Mutations in an antibody Fv modelled against a Death-on-curing family protein

A lone arginine stands among the largely hydrophobic and acidic residues of a helical site on the target, a Death-on-curing family protein from Peptostreptococcus anaerobius.

Target sequence: MNEIKYLTFDDIMTTHDIILQKTGGFSGINNAGLISSIVEHVKNDDYYPTMIDKLTHIVFSLVMNHAFNDANKRSSIACGVLFLNINGYDSVVDDFIVAMEDVVVSIAEGSISKGGLRVILRDIVSKKVIL

Starting Fv: VH: EVQLVESGGGLVQPGGSLRLSCAASGFTFSSKFMHWVRQAPGKGLEWVASILLKRGSTYYADSVKGRFTISADTSKNTAYLQMNSLRAEDTAVYYCARGGYLSGFDYWGQGTLVTVSS VL: DIQMTQSPSSLSASVGDRVTITCRASQSIGLSVAWYQQKPGKAPKLLIYSSSKLQSGVPSRFSGSRSGTDFTLTISSLQPEDFATYYCQQDFFFYWTFGQGTKVEIK

Here is the predicted structure of the unmutated complex.
């Protein structure tokens, strides 16, 4: 099993900045410590033992923690894509994007729990498409 | 076999409108993007617009935002580019192309010429 | 915006030469780069995607690589049919940008 590659603080910040350049919205960050927390905690294999657990934590936390003033939902999807990409899961990215556009709204509304997200992501990733 | 066929190009005056079509066959009109890419005579490639076919989400280059609208009809396997307020600099061959997010644009049509001239 | 600066703008080479074309991204995050070949009067053809993956049906003399924000297309032994214009393309989260193109002429 290949060693998992992680997003850095700068990866998340730059991803968000690019999204704002294209969509507009309020720039800036409510709490940089929340981004740092995601970056550090996701590496803990006791809490996040699998790639799916880590992906779930990244997406859920970026939606729910409101670390940015704007574009939290879109940034969560983009960071999820980046995480899948750097770990060699490119084949599931199209299905991930299609599913996540509604799912992140449901997470933000409280309709989907972190556990629920994990199940959705496991199903998407287990259906790899070889290109 | 995946095939893309553009139609609807022609001569139009500045300020006019034109609607391009891209008829697709040979794949499920689902988890892929359709793109419009243009090439002015003697110039390079310029991305214009994209639509995520399953969700209908649309994306535009800054140069066409507010003037062009991409859409798709899944029942007809066809994507469209509605071009309004046309300018001389919109003169180009317009290609439609298919692709996934990270898989590049793997299939292209042969293009349709749009000329914006008085 | 992410800009892709492609170099050189043109080059001349002989059959059998090793040819290298470079694209530089203006930002350093995990960009995925595709490479296209276009012959006069034809639509572009995908050669390389995800920076280094060879598209089906493309000869193995074509390869792609990444070093930081520098992306390279290499033709290991130029053939007469490789006379064309080559474009790099980035795709970052629903925004696509092409390089300016490199015209390869056979000397």
């Amino acid at each position: 099993m290949n060693e998992i590659k992680y997003l850095t603080f700068d990866d998340i910040m730059t991803t968000h900045d690019i999204i704002l350049q294209k969509t507009g919205g309020f720039s800036g960050i409510n709490n940089a410590g929340l981004i740092s927390s995601i970056v550090e905690h996701v590496k803990n294999d006791d809490y996040y033992p699998t790639m799916i657990d880590k992906l779930t934590h990244i997406v859920f936390s970026l939606v729910m923690n409101h670390a940015f003033n704007d574009a939290n939902k879109r940034s969560s999807i983009a960071c999820g894509v980046l995480f899948l990409n750097i770990n060699g899961y490119d084949s599931v990215v199209d299905d991930f994007i299609v599913a996540m556009e509604d799912v992140v709204v449901s997470i933000a509304e409280g309709s989907i729990s972190k556990g629920g997200l994990r199940v959705i992501l496991r199903d998407i990733v287990s259906k790899k498409v070889i290109l | 076999e995946v095939q893309l066929v553009e139609s609807g190009g022609g001569l139009v005056q500045p300020g006019g409108s034109l609607r391009l079509s891209c008829a697709a066959s040979g794949f499920t009109f689902s988890s892929k993007f359709m793109h419009w890419v243009r090439q002015a005579p003697g110039k390079g490639l310029e991305w214009v617009a994209s639509i995520l076919l399953k969700r209908g989400s649309t994306y535009y280059a800054d140069s066409v935002k507010g003037r062009f609208t991409i859409s798709a009809d899944t029942s007809k396997n066809t994507a469209y580019l509605q071009m309004n307020s046309l300018r001389a600099e919109d003169t180009a061959v317009y290609y439609c192309a298919r692709g996934g997010y990270l898989s590049g644009f793997d299939y292209w049509g042969q293009g349709t010429l749009v000329t914006v001239s008085s | 915006d992410i800009q892709m600066t492609q170099s050189p703008s043109s080059l001349s080479a002989s059959v059998g030469d090793r040819v290298t074309i470079t694209c530089r991204a203006s930002q350093s995050i995990g960009l995925s780069v595709a490479w296209y070949q276009q012959k006069p009067g034809k639509a572009p053809k995908l050669l390389i995607y995800s920076s280094s993956k060879l598209q089906s049906g493309v000869p193995s003399r074509f390869s792609g690589s990444r070093s930081g924000t520098d992306f390279t297309l290499t033709i290991s032994s130029l053939q007469p049919e490789d006379f064309a214009t080559y474009y790099c393309q980035q795709d970052f989260f629903f925004y696509w940008t092409f390089g300016q193109g490199t015209k390869v002429e056979i000397k």

All structures and outcomes were computed, and none was measured. Residues were numbered sequentially along each chain. Each design was built on and compared with the template, the best design up to that point, and its mutations were discarded unless stated otherwise.

Design 1. Heavy S31Q was paired with light F93K. Heavy Ser31 (CDR-H1) had grazed target Asp94 and Asp95, and light Phe93 (CDR-L3) had rested against target Ile19, Ile77 and Ala78. Predicted binding strength shrank sharply, and the Fv could not be placed reliably. Lysine may have been repelled by nearby target Arg74, although neither mutation was tested alone.

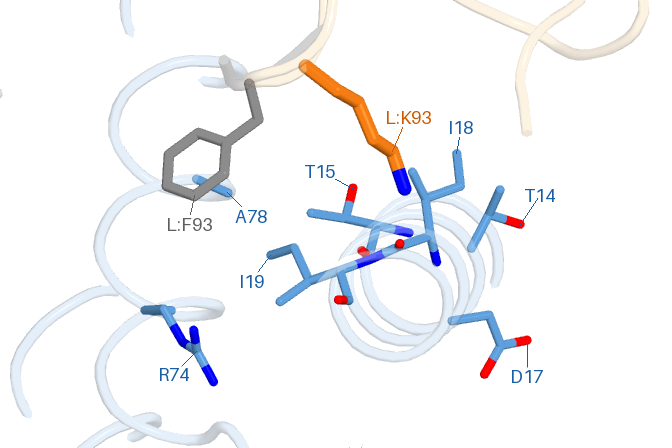
Light F93K, laid onto the template's pose near target Ile19, Arg74 and Ala78, with the old side chain gray, the new one orange and target residues blue. In every panel, a dashed line is a polar contact in that particular model; some don't hold up in repeat predictions, and the text doesn't count them.

Design 2. Heavy Y101K accompanied light F93Y. Heavy Tyr101 (CDR-H3) had covered target Val81, Val93 and Ile97, with a backbone hydrogen bond to Asp94, while light Phe93 had met target Ile19, Ile77 and Ala78. Versus the template, the pair was predicted to bind far worse. No dependable pose emerged, but a charge plausibly suited the hydrophobic patch under Tyr101 poorly.

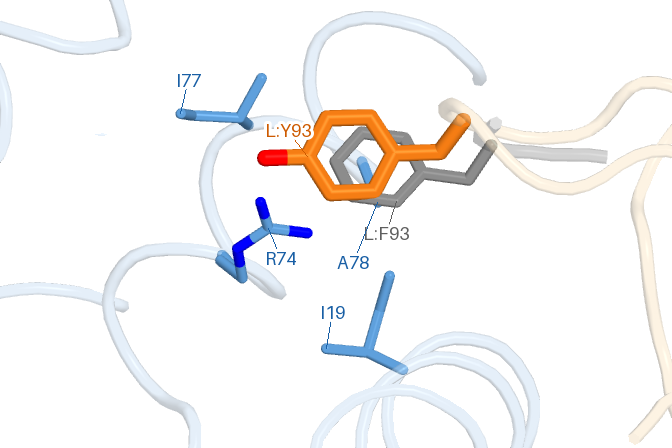
Light F93Y beside target Ile19, Arg74, Ile77 and Ala78.

Design 3. Heavy S31V and G100M were combined with light F92Y. Both heavy residues had skimmed target Asp94, Ser31 also reaching Asp95, and light Phe92 had leaned on target Thr15 and Ile18. In the model, the set appeared to impair binding severely. The pose was uncertain, and crowding around target Asp94 was only one possible cause.

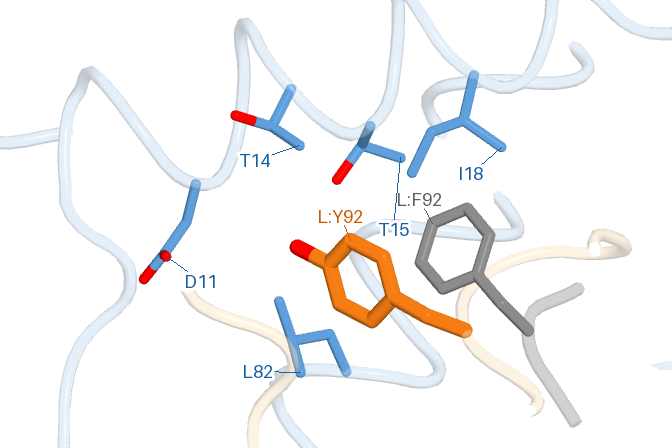
Light F92Y beside target Thr15, Ile18 and Leu82.

Design 4. Heavy S31G was paired with light I29S. Heavy Ser31 had lain at the edge of target Asp94 and Asp95, and light Ile29 (CDR-L1) had no consistent partner. The variant roughly tied with the template on predicted affinity. Heavy Gly31 brushed target Asp94 and light Ser29 brushed target Leu82, while light Asp1 and Gln27 lost their contacts with target Gln21 and Ile18, respectively. Neither original side chain seemed essential.

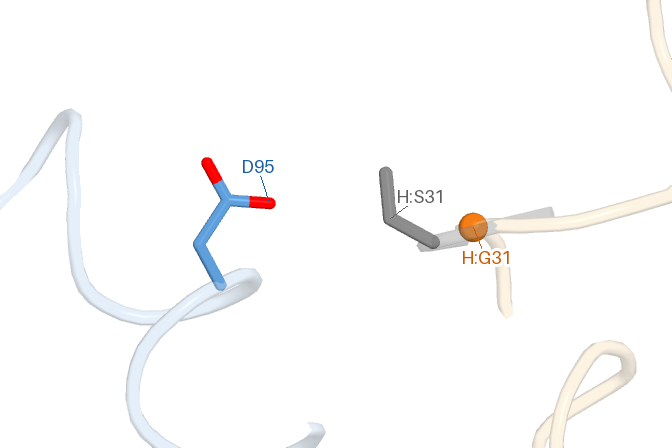
Heavy S31G beside target Asp95.

Design 5. Heavy Y59R and L102Y were introduced with light F94Y. Heavy Tyr59 had grazed target Glu101, heavy Leu102 had sat against target Asn85 and Val93, and light Phe94 against target Ile97. Computed binding strength fell steeply, with no trustworthy pose. Added bulk or polarity at the two packing positions may have been responsible.

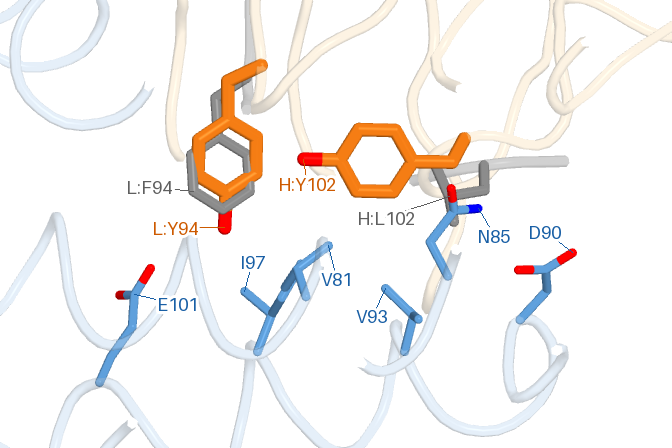
Heavy L102Y and light F94Y near target Asn85, Val93 and Ile97.

Design 6. Heavy R55Y accompanied light I29F. Heavy Arg55 (CDR-H2) had lain across target Val98 and formed a salt bridge with Asp102, whereas light Ile29 had made no lasting contact. The pair was predicted to bind much worse than the template. Its placement was unresolved, but tyrosine could not have kept the charge pairing, a plausible cost.

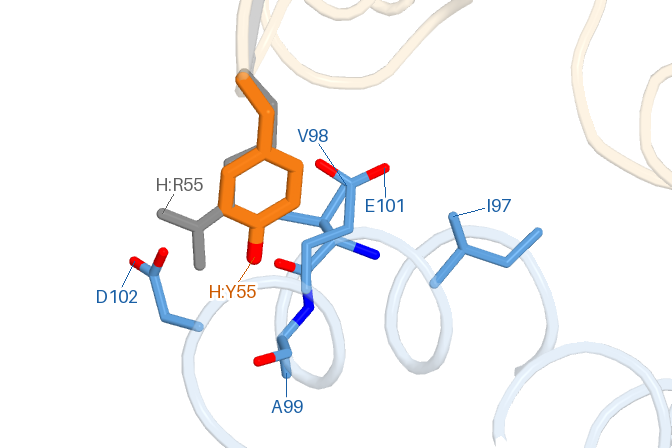
Heavy R55Y, laid onto the template's pose near target Val98 and Asp102.

Design 7. Heavy S57L replaced a CDR-H2 serine that had hydrogen-bonded to target Glu101. It appeared to impair modelled binding and left the pose in doubt. A larger, nonpolar side chain was probably awkward beside that carboxylate.

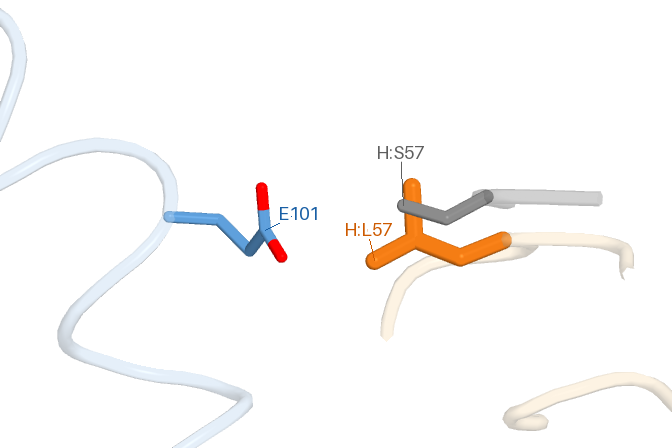
Heavy S57L beside target Glu101.

Design 8. Heavy S31V was paired with light Y95E. Heavy Ser31 had marginal contact with target Asp94 and Asp95, and light Tyr95 had lain against target Lys22. The variant lost heavily on predicted affinity and had no reliable pose. Any attraction between glutamate and lysine may have been outweighed by the missing ring or the added valine.

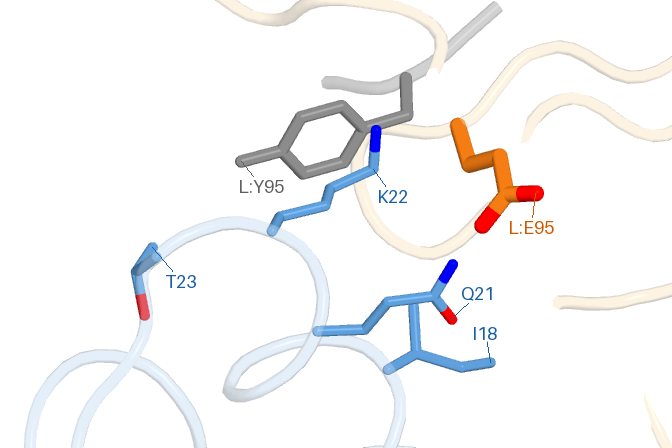
Light Y95E beside target Ile18, Gln21 and Lys22.

Design 9. Heavy L52N and R55T were combined with light G30F. Heavy Leu52 and Arg55 had both covered target Val98, Arg55 also pairing with Asp102, and light Gly30 had skimmed target Leu82 and Asn85. Predicted binding strength dropped greatly, and placement was uncertain. The short polar replacements presumably gave up both hydrophobic cover and charge, though the new phenylalanine may also have interfered.

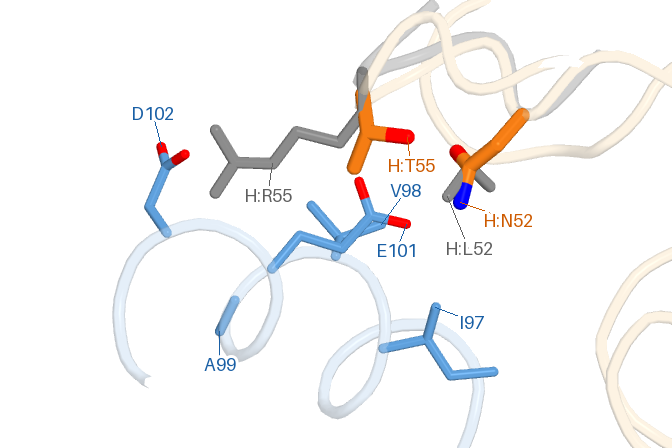
Heavy R55T and L52N, laid onto the template's pose near target Val98 and Asp102.

Design 10. Heavy L102Y was tested alone, replacing the leucine against target Asn85 and Val93. It was predicted to bind worse than the template. No credible pose was obtained, but the ring may have been too large for this spot, which could partly explain design 5.

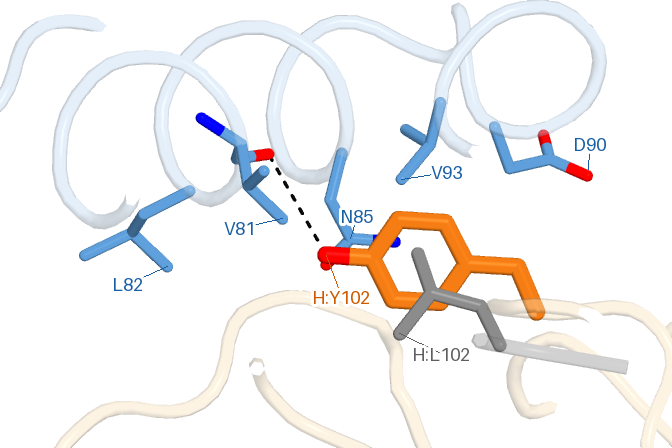
Heavy L102Y beside target Val81, Asn85 and Val93.

Design 11. Light I29L altered a residue with no persistent target contact. It appeared to improve computed binding and was carried into the template. Light Leu29 settled against target Asp11 and Thr14. Branching farther from the backbone probably let it reach a surface that isoleucine and serine had missed, without the bulk of phenylalanine.

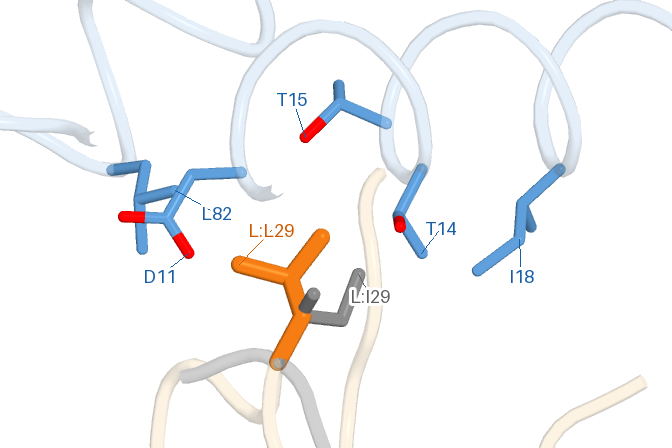
Light I29L beside target Asp11 and Thr14.

Design 12. Heavy R55K accompanied light G30S. In the current template, heavy Arg55 had touched target Val98 and Glu101, hydrogen-bonded to the Val98 backbone and paired with Asp102, while light Gly30 had no regular partner. The variant won on predicted affinity, and both mutations were kept. Heavy Lys55 retained only the Val98 packing and the salt bridge, and light Ser30 remained unengaged, so the contacts did not explain the gain.

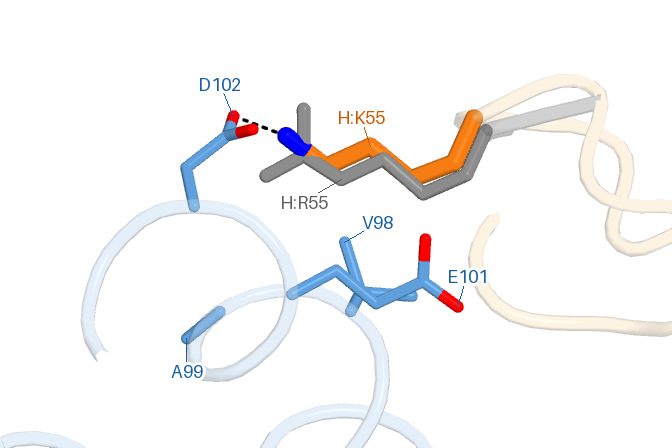
Heavy R55K beside target Val98, Glu101 and Asp102.

Design 13. Heavy S31T was combined with light F92A and F93W. Heavy Ser31 had by now met target Asp94 and hydrogen-bonded to Asp95. Light Phe92 had covered target Ile18, and light Phe93 target Ala78 and Val81. Predicted binding strength shrank. Heavy Thr31 touched target Asp94, Asp95 and Val98 without the hydrogen bond, light Ala92 lost contact, and light Trp93 shifted to target Thr15 and Ile18. Heavy Leu102 also left target Asp90. Tryptophan seemingly filled in for Phe92 at the expense of its own patch.

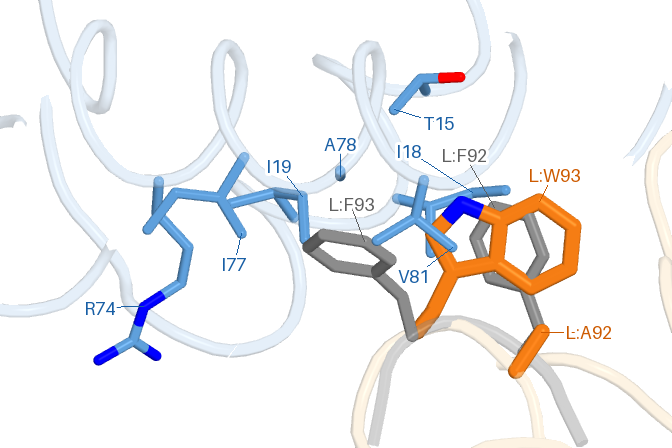
Light F93W and F92A near target Thr15, Ile18, Ala78 and Val81.

Design 14. Heavy F33Y was introduced with light D91S and F93E. Heavy Phe33 and light Asp91 had lacked stable contacts, and light Phe93 had rested against target Ala78 and Val81. The variant was predicted to bind better and became the template. Light Glu93 formed a salt bridge with target Arg74, touched Ile19 and made a backbone hydrogen bond to Lys22. Heavy Tyr33 grazed target Asp94 and Ile97, while light Ser91 stayed unengaged. Light Lys53 gained a salt bridge to target Asp90, and light Phe92 reached target Leu82. Heavy Lys54 left target Val98, and heavy Ser57 and Tyr59 lost hydrogen bonds to target Glu101. Charge pairing with Arg74, impossible for the other residues tried at light 93, was a likely contributor but was not isolated.

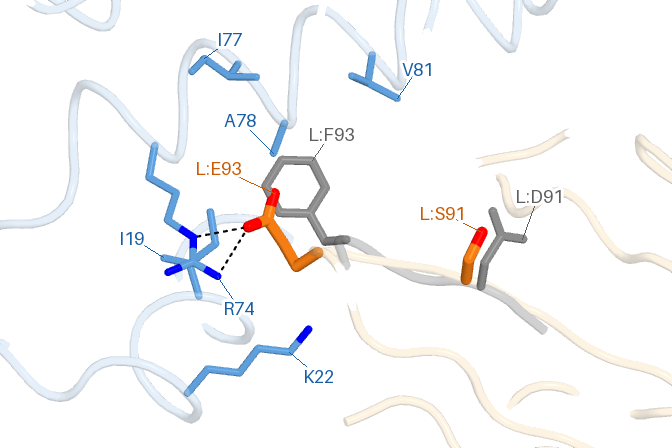
Light F93E and D91S near target Ile19, Lys22 and Arg74.

Design 15. Heavy S31Q was paired with heavy Y101N. Ser31 had engaged target Asp94 and Asp95, and Tyr101 had spanned target Val81, Val93 and Ile97. The pair appeared to impair modelled binding. Gln31 made only glancing contacts, and Asn101 kept the backbone bond to target Asp94 but lost Val81. The salt bridges from heavy Lys32 to target Asp94 and light Glu93 to target Arg74 vanished, as did the contact of light Phe92 with target Leu82. These losses probably outweighed the restored contacts of heavy Lys54, Ser57 and Tyr59.

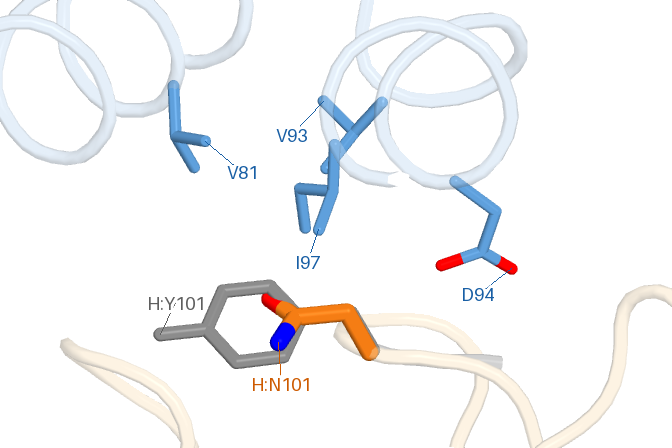
Heavy Y101N beside target Val81, Val93, Asp94 and Ile97.

Design 16. Light F94V replaced the ring lying against target Ile97. The variant lost to the template on predicted affinity. Light Val94 merely brushed target Arg74, although heavy Lys54, Ser57 and Tyr59 again recovered their contacts. Valine was probably too short to reach target Ile97.

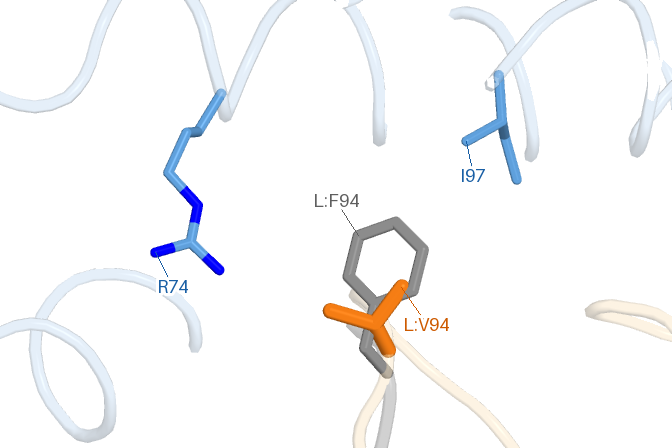
Light F94V near target Arg74 and Ile97.

Design 17. Heavy K55Y, S57K and Y101M were combined. Lys55 had engaged target Val98 and Asp102, Ser57 had skimmed target Glu101, and Tyr101 had covered target Val81, Val93 and Ile97. Predicted binding strength fell sharply. Tyr55 hydrogen-bonded to target Asp102 and the Val98 backbone, Lys57 paired with target Glu101, and heavy Lys65 bonded to the backbone of target Lys22. However, Met101 lost target Val81 and Val93, and heavy Ser31 and Lys32 released their aspartate partners. The new polar contacts apparently could not offset these losses and that of the Asp102 salt bridge.

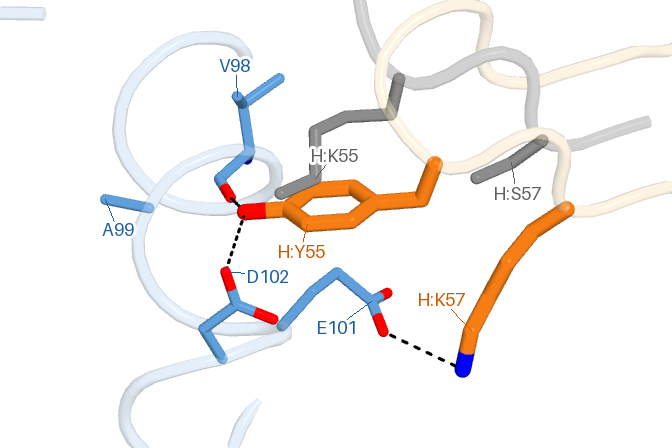
Heavy K55Y and S57K beside target Val98, Glu101 and Asp102.

Design 14 was the best overall, carrying heavy F33Y and R55K and light I29L, G30S, D91S and F93E. It was predicted to bind far better than the starting Fv, with moderate confidence in its modelled interface.

Final Fv: VH: EVQLVESGGGLVQPGGSLRLSCAASGFTFSSKYMHWVRQAPGKGLEWVASILLKKGSTYYADSVKGRFTISADTSKNTAYLQMNSLRAEDTAVYYCARGGYLSGFDYWGQGTLVTVSS VL: DIQMTQSPSSLSASVGDRVTITCRASQSLSLSVAWYQQKPGKAPKLLIYSSSKLQSGVPSRFSGSRSGTDFTLTISSLQPEDFATYYCQQSFEFYWTFGQGTKVEIK

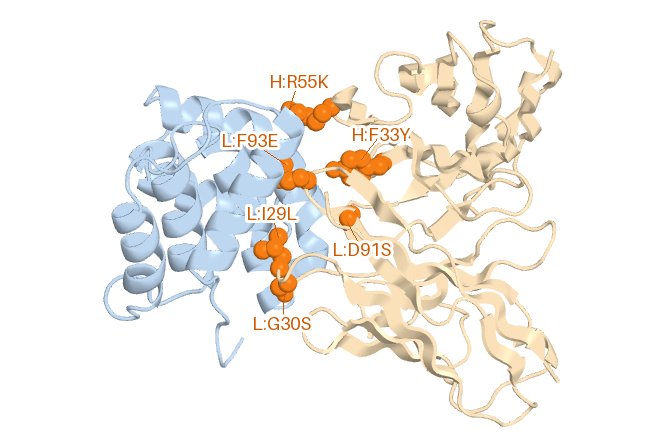
The final complex, with the target pale blue, the Fv pale orange and side chains differing from the start as orange spheres.

The predictions favored a hydrophobic center flanked by complementary charges. Heavy Tyr101 and light Phe94 supplied rings over the target's Val81, Val93 and Ile97 patch, with heavy Leu102 alongside. Heavy Leu52 covered target Val98, light Phe92 target Ile18, and light Tyr95 target Lys22. Around them, the model favored leucine at light 29, a positive side chain at heavy 55 for target Asp102, glutamate at light 93 for target Arg74, and a small residue at heavy 31. Heavy Lys32 and light Lys53 paired with target Asp94 and Asp90, respectively.

Single mutations argued against leucine at heavy 57, tyrosine at heavy 102 and valine at light 94. Combined mutations argued, less conclusively, against replacing heavy Tyr101, enlarging heavy Ser31, removing the charge at heavy 55 or placing lysine at light 93. Hydrogen bonds to target Glu101 appeared dispensable.